# Side-chain swaps in a nanobody designed against DndE

The starting design is a 118-residue nanobody set against a largely helical surface of the DNA sulfur modification protein DndE from Bacillota. All structures and effects on binding described here come from prediction, and none has been measured.

Target sequence: MQFRLRTSGKAQELLLELKNATKITPNILSRYAIALSVKQQKPLEELEYDVSGLEFNRHVLTGNFDATFKSLISQREERELTDEEYFPHYIKLHLERGIRMLKAEYDYAGNTEKFLINLMNYAEGGTL

Starting nanobody: QVQLQESGGGLVQAGGSLRLSCAASAALSSFLFVGWYRQAPGKERAAAAAAFSGVGAAAADSVKGRFTISRDNAKNTVYLQMNSLKPEDTAVYYCAASRTEDFLGLYWGQGTQVTVSS

In silico complex, binder last:
């Protein structure tokens, strides 16, 4: 049973840039990132990412949202995922895509306050 | 299932103030954010201001410096203090909260009318 996940080197770079800019910790940023990706309607791509980045313990990464993320990702795949399929495989794919989405949204917004407001508008049904 | 109860809307003259309240049926820490959207006549509903758990408050540029978010965690309530109100602030204000179980899914209040007369 896998309890650790390591990001790509690029994802670590983006998370640290976002942390430095927003003062939001990487674990919280990662939860935002996963959620953005899960809500994204475009199909999740089975990309290969390196593992040279930031390491998270599962409970640090997902916090109180672990069962929620597994359920939402399973619904998205239209089947019940095994725990090994969910973590680290599918959650890492969503994390990697989501970090890139989150960074792009921050760059577009230009500051933390606009970034958060844009996330609210995305939550209502906007597009990034 | 979470319920959001709004109060505090009404009619006010330009330059005046109003305070909106949104009481949640769950702890504020269980939401990513709790805040307000507004929909002016003929416009799409848009984010106005919110409190983000673990981060702080955010306000849209159109209301920045005039609207202030605060919270009372013991009452599970978020407040929107609206100062220096303008006719263009006239809108239906909806309390909304992001579900922790469905990150970008939203719970909605019923909305409260704010009307700012000149």
């Amino acid at each position: 049973m896998q309890f650790r996940l390591r990001t790509s080197g690029k994802a670590q770079e983006l998370l640290l840039e976002l942390k430095n800019a927003t003062k939001i910790t990487p674990n919280i940023l990662s939860r935002y990132a996963i959620a953005l990706s899960v809500k994204q309607q475009k199909p999740l791509e089975e990309l290969e990412y390196d593992v040279s980045g930031l390491e998270f313990n599962r409970h640090v990464l997902t916090g109180n949202f672990d069962a929620t993320f597994k359920s939402l990702i399973s619904q998205r795949e239209e089947r019940e995922l095994t725990d090994e399929e969910y973590f680290p495989h599918y959650i890492k794919l969503h994390l990697e895509r989501g970090i890139r989405m989150l960074k792009a949204e921050y760059d577009y917004a230009g500051n933390t306050e606009k970034f958060l407001i844009n996330l609210m508008n995305y939550a209502e049904g906007g597009t990034l | 299932q979470v319920q959001l109860q709004e109060s505090g809307g009404g009619l006010v003259q330009a330059g005046g103030s109003l305070r909106l309240s949104c009481a949640a049926s769950a702890a504020l820490s269980s939401f990513l954010f709790v805040g307000w959207y507004r929909q002016a006549p003929g416009k799409e509903r848009a984010a106005a201001a919110a409190a983000f758990s673990g981060v702080g408050a955010a306000a849209a540029d159109s209301v920045k410096g005039r609207f202030t978010i605060s919270r009372d965690n013991a009452k599970n309530t978020v407040y929107l203090q609206m100062n220096s109100l303008k006719p263009e602030d006239t809108a239906v204000y909806y309390c909304a909260a992001s579900r922790t179980e469905d990150f970008l899914g939203l719970y909605w209040g019923q909305g409260t009318q704010v009307t700012v007369s000149s």

Numbering runs sequentially along each chain rather than by an antibody scheme, and swaps always refer to the binder.

The binder's F33, Y37, A47, A50 and F52 gather around target M120, while A58 lies against target E113, L116 and I117. Framework residues R45, D61 and K64 form salt bridges with target E124, K114 and E113, respectively. Binder L32 meets target Y32. In CDR3, F103 rests on target Y32 and A35, and L104 on target Y122 and A123.

Each candidate is built on and compared with the baseline, the best design up to that point.

## F33V+A57Y

The predicted effect of F33V+A57Y is strongly negative. In CDR1, valine still reaches target M120, and in CDR2, tyrosine only grazes target E113, as alanine did. Elsewhere, binder L32, F103 and L104 lose target Y32, A35 and A123, respectively. The F33 ring may help seat the neighbouring loops, although either swap could be responsible.

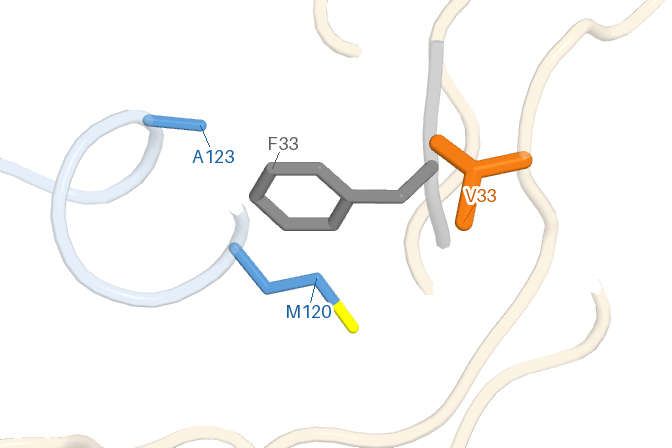
F33V near target M120 and A123, with the old side chain gray, the new one orange and target residues blue. In every panel, a dashed line is a polar contact in that particular model; some don't hold up in repeat predictions, and the text doesn't count them.

## F33I+S53A

F33I+S53A also has a large negative predicted effect. The model finds no reliable placement for this candidate, so there are no new contacts to inspect. Binder S53 in CDR2 has no consistent target partner in the baseline, which points tentatively to the loss of the F33 ring from target M120.

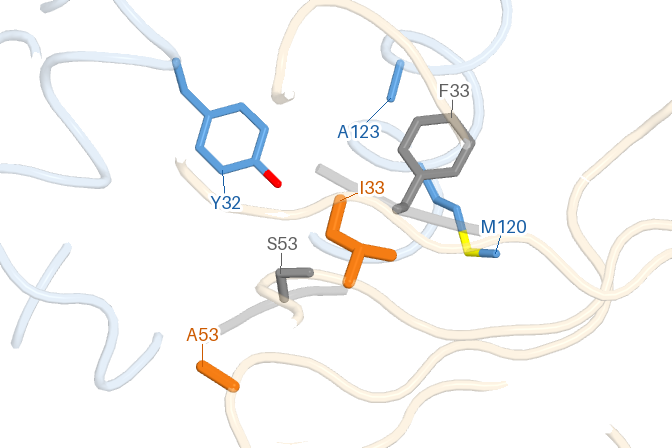
F33I and S53A with target Y32, M120 and A123.

## F33H+F52I

With F33H+F52I, the predicted effect is sharply negative, and the binding mode becomes uncertain. In the baseline both phenylalanines lie against target M120, and F52 in CDR2 also covers target L116. A polar histidine and a smaller isoleucine plausibly make a poorer enclosure for the methionine, but their separate effects are unknown.

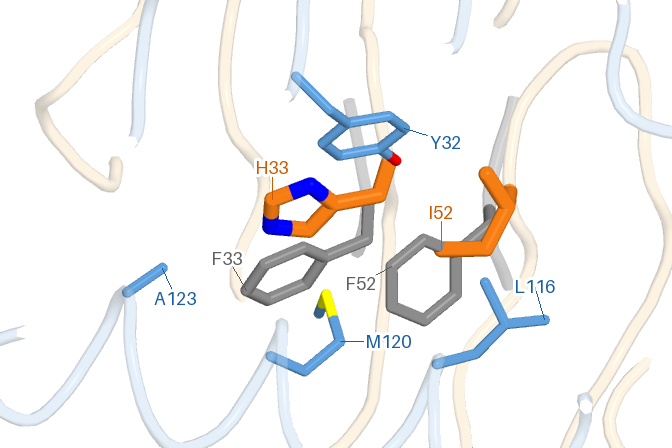
F52I and F33H with target Y32, L116, M120 and A123.

## F52V+A58N+T100V

F52V+A58N+T100V is strongly negative in prediction. The binder shifts: position 52 leaves target L116 and M120 for Y32, and position 58 leaves E113, L116 and I117 to brush T22 and I24. In CDR3, V100 meets target F65, T68 and F69, where threonine had no steady partner. The backbone hydrogen bonds from binder A47 and A59 to target N121 and E113 disappear, so the new hydrophobic contacts apparently fail to replace the original anchoring.

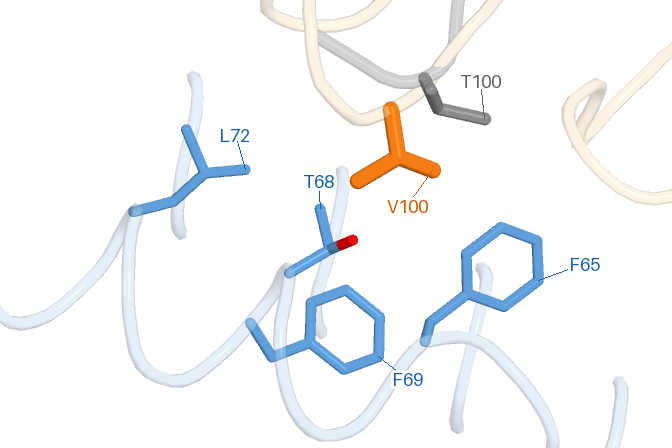
T100V with target F65, T68, F69 and L72, the old binder superimposed on the new pose.

## F33P

On its own, F33P has a negative predicted effect. Proline only skims target Y32 and M120, while binder L32 loses target Y32 and binder A47 loses M120. CDR3 rearranges, with L104 moving from target A123 to A35 and L72. This single swap suggests that F33 supports the surrounding interface as well as its own contact, though proline may also alter the backbone.

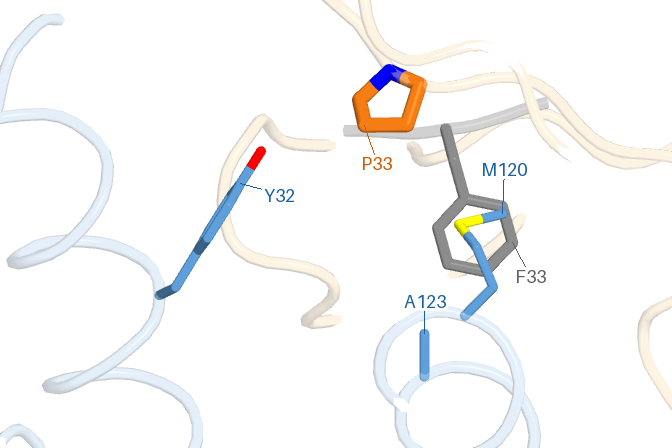
F33P beside target Y32, M120 and A123.

## F103V+L104V

The predicted effect of F103V+L104V is positive, and this candidate becomes the baseline. V103 keeps target Y32, trades A35 for R31 and F65, and makes a backbone hydrogen bond to Y32. V104 moves from target Y122 and A123 to F65 and L128. Binder T100 now touches target I28 and hydrogen-bonds through the backbone to R31. Smaller side chains seem to let CDR3 settle into a better position, with the credit belonging to the pair.

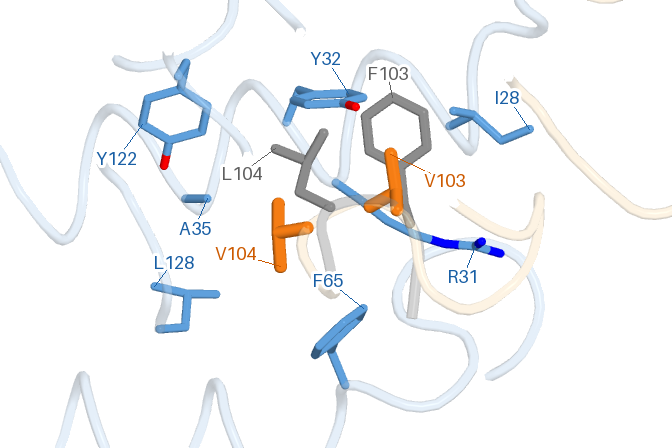
F103V and L104V with target I28, R31, Y32, A35, F65, Y122 and L128, the old binder superimposed on the new pose.

## F33Q+L106Y

For F33Q+L106Y, the predicted effect is large and negative. No dependable complex emerges. Glutamine puts a polar amide where phenylalanine met target M120, and tyrosine enlarges a CDR3 residue that lay against target A123 and E124. Either could disturb the fit.

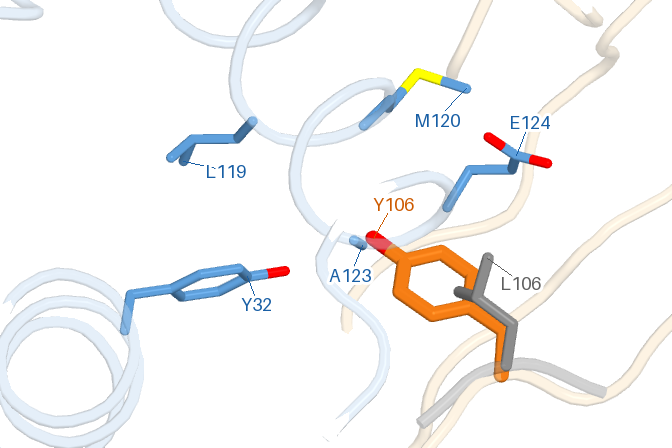
L106Y with target Y32, L119, M120, A123 and E124, the variant superimposed on the earlier pose.

## L32Y+A58Y+V103F

L32Y+A58Y+V103F gives a strongly negative predicted effect. The model cannot place the binder with confidence. In the baseline, binder L32 touches target I24 and Y32, A58 touches L116 and I117, and V103 touches R31, Y32 and F65. Aromatic rings at all these sites may overcrowd the interface, but no individual swap can be blamed.

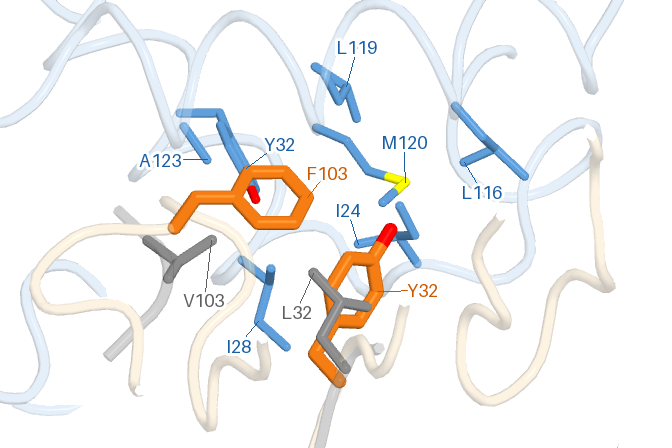
V103F and L32Y with target I24, I28, Y32, L116, L119, M120 and A123, the variant superimposed on the earlier pose.

## A58N

A58N alone produces a large negative predicted effect. The complex is again unresolved. Alanine's methyl group sits against target L116 and I117, a nonpolar patch that probably offers an amide little room and no good hydrogen-bond partner. This swap may therefore also have contributed to the result for F52V+A58N+T100V.

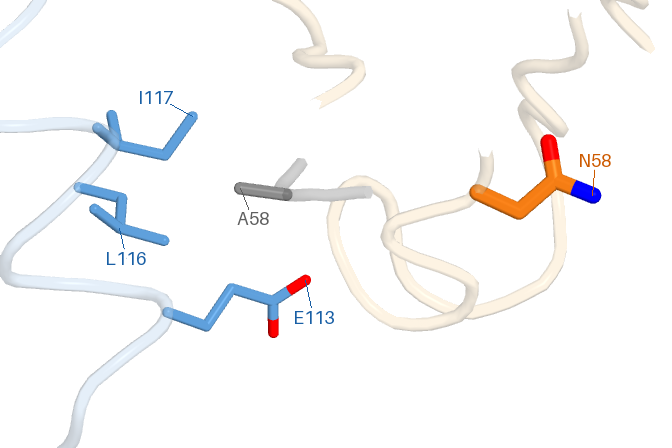
A58N with target E113, L116 and I117, the variant superimposed on the earlier pose.

## G105I

G105I has a positive predicted effect and is carried into the baseline. Glycine in CDR3 hardly reaches target F65, whereas isoleucine rests against its ring. Binder E101 also gains a main-chain hydrogen bond with the backbone of target N64. The added side chain likely buries hydrophobic surface, and replacing a flexible glycine may steady the loop.

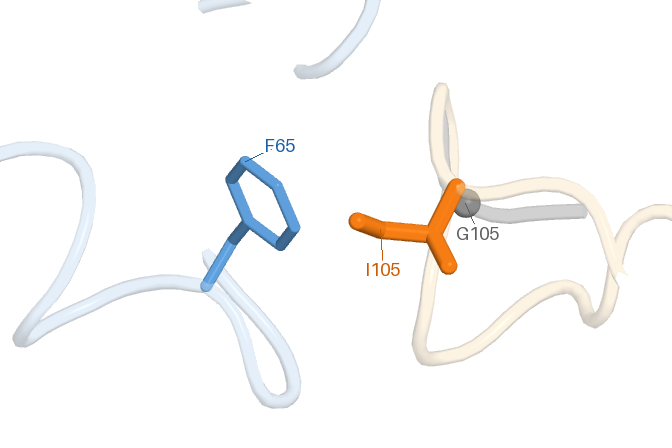
G105I next to target F65.

## V55I+D102N

For V55I+D102N, the predicted effect is negative. Position 55 in CDR2 moves from target T22 and K23 to I24, I28, Y32 and L116. In CDR3, the hydrogen bond from D102 to target N64 is lost, and asparagine only brushes target T68 and L72. Binder E101 loses its backbone bond to N64 too. Releasing N64 may outweigh the broader hydrophobic contact, although the swaps are not separated here.

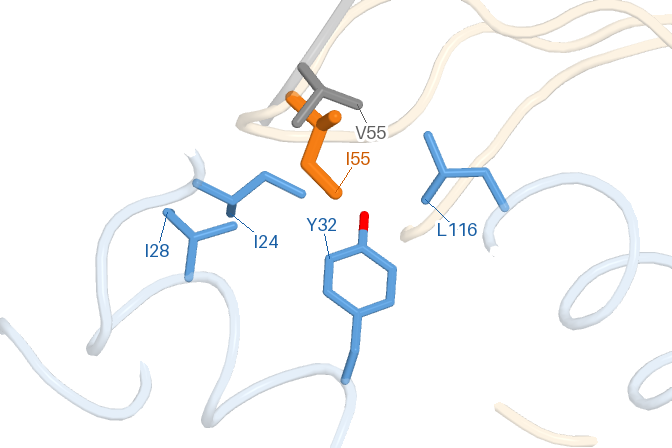
V55I with target I24, I28, Y32 and L116, the old binder superimposed on the new pose.

## V103L

The single swap V103L is negative in prediction. Leucine retains valine's contacts with target R31 and Y32 and adds I28, but the backbone bond between binder E101 and target N64 breaks. The longer side chain may nudge CDR3 out of position, which fits the earlier hint that this site prefers a compact residue.

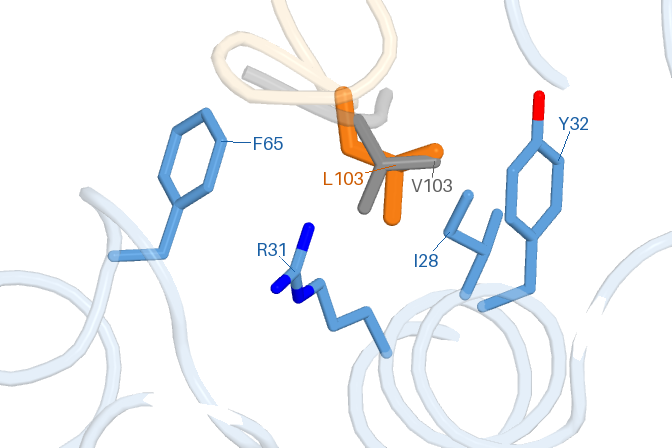
V103L among target I28, R31, Y32 and F65.

## F33E+V104L

The predicted effect of F33E+V104L is heavily negative. Without a trustworthy pose, only the baseline contacts offer clues. Glutamate brings a charge to the site beside target M120, while leucine enlarges a residue that now lies among target Y32, A35, F65 and Y122. The charge looks the less compatible change.

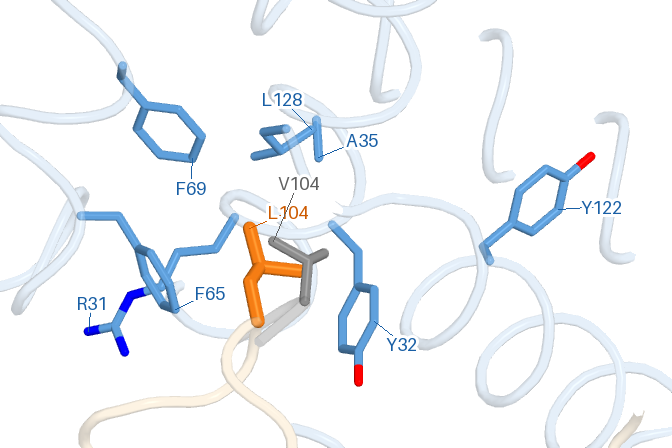
V104L with target R31, Y32, A35, F65, F69, Y122 and L128.

## F33E

By itself, F33E has a strongly negative predicted effect. It too leaves the binder without a settled position, so it is sufficient to explain the preceding result, which says little about V104L. Burying a carboxylate against the nonpolar side chain of target M120 would probably be costly, on top of losing the aromatic ring.

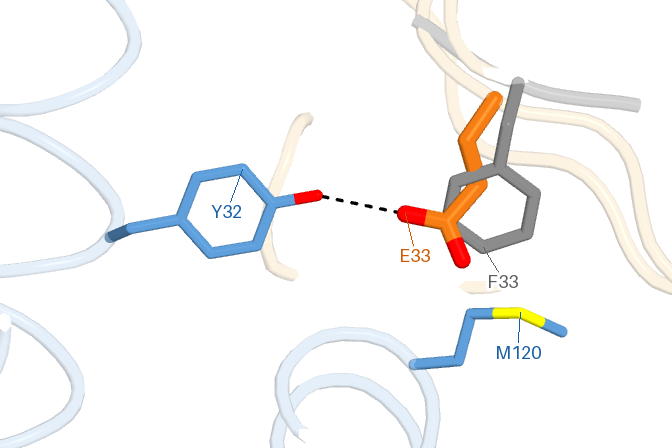
F33E near target Y32 and M120.

## A58F

A58F brings a large negative predicted effect. The ring keeps target L116 and reaches E113, but gives up I117. Because phenylalanine is nonpolar and still fares badly, polarity cannot be the whole problem at this position. Limited space would account for both this swap and A58N.

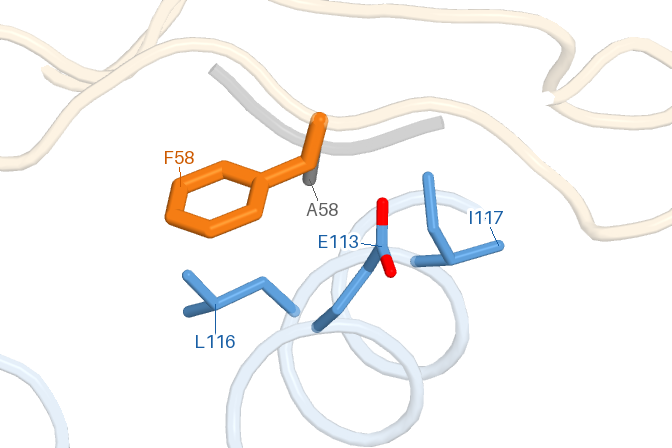
A58F with target E113, L116 and I117.

## A58S+T100D+V104L

Together, A58S+T100D+V104L have a negative predicted effect. Serine keeps target I117 but loses L116. D100 preserves threonine's contact with target I28 and its backbone bond to R31. L104 trades target Y122 for F69, and binder V103 gains target I28. The cost could lie in the hydroxyl at position 58 or the new charge beside I28, but the contacts do not settle this.

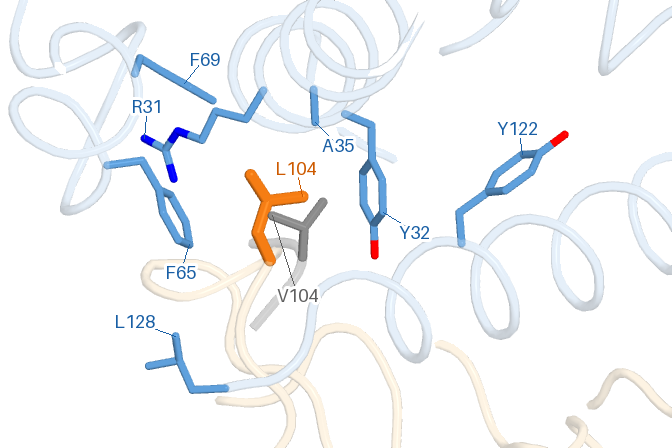
V104L among target R31, Y32, A35, F65, F69, Y122 and L128.

## L32F+V55I+V104L

For L32F+V55I+V104L, the predicted effect is positive, and all three swaps enter the baseline. In CDR1, F32 adds target I28 to leucine's contacts with I24 and Y32. I55 keeps target K23 but loses T22. L104 retains target Y32, A35 and F65 while exchanging Y122 for F69, and binder V103 gains target I28.

Fuller coverage of this hydrophobic patch is a plausible reason, though no swap is isolated. V55I and V104L both appeared earlier in candidates that fared worse, showing that a combination's outcome need not apply to each member.

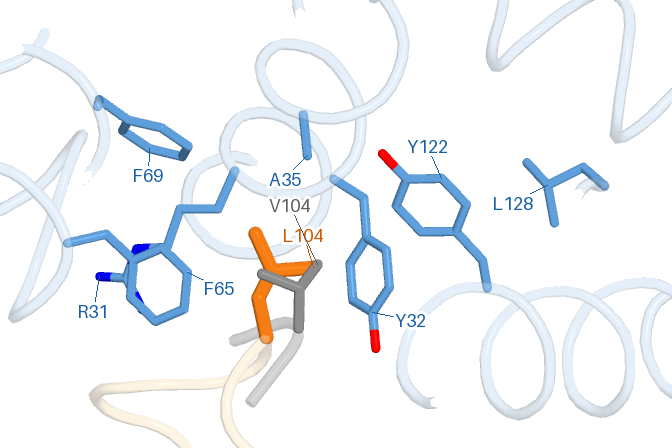
V104L set against target R31, Y32, A35, F65, F69, Y122 and L128.

## A58W

The predicted effect of A58W is strongly negative. Tryptophan touches target E113 and I117 in place of L116 and I117, and the whole binder shifts. Binder F32 leaves target I28 and Y32 for L116, and binder Y37 transfers its hydrogen bond from the backbone of target M120 to N121. The bulky ring appears to lever the nanobody out of its seat.

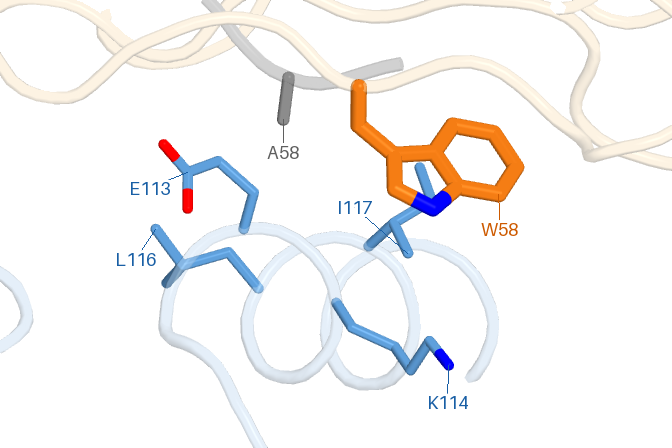
A58W with target E113, K114, L116 and I117.

## The resulting design

The best design overall differs from the start by L32F+V55I+F103V+G105I, with position 104 back at leucine. Its interface is modelled with confidence, and its predicted improvement over the start is large.

Final nanobody: QVQLQESGGGLVQAGGSLRLSCAASAALSSFFFVGWYRQAPGKERAAAAAAFSGIGAAAADSVKGRFTISRDNAKNTVYLQMNSLKPEDTAVYYCAASRTEDVLILYWGQGTQVTVSS

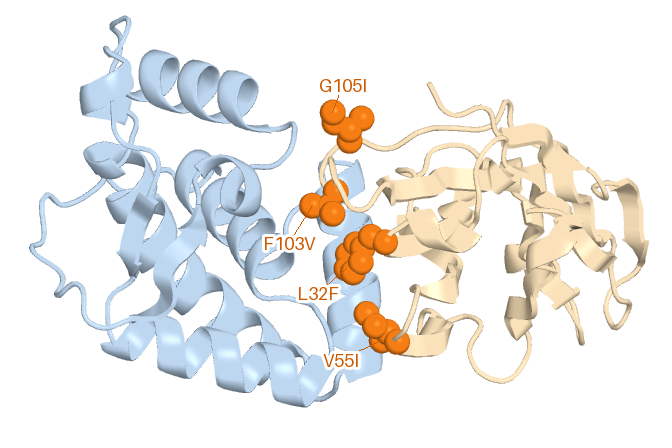
The whole final complex, with the target pale blue, the binder pale orange and side chains that differ from the start as orange spheres.

## What DndE asks of a binder

The predictions favor a nonpolar enclosure for target M120, formed by binder F33, Y37, A47, A50 and F52. Every candidate that replaces F33 or F52 fares worse, although only F33P and F33E are tested alone. Binder position 58 appears to need alanine's small, nonpolar side chain against target L116 and I117. Around this core, the final design retains the salt bridges from binder R45, D61 and K64 and the hydrogen bonds from Y37, A47 and A59, none of which is probed by a direct swap.

The gains come mainly at the hydrophobic surface around target I28, Y32, F65 and F69. Here the predictions favor a compact valine at binder position 103 and isoleucine at 105, with phenylalanine at 32 and leucine at 104 supported as part of a combination. They also favor a CDR3 that keeps its backbone bonds from T100 to target R31 and from E101 to target N64.

The changes to avoid, by these predictions, are removing the phenylalanine or adding charge at binder position 33, putting bulk or polarity at 58, and adding hydrophobic contact at the expense of the backbone hydrogen bonds that appear to hold the binder in place.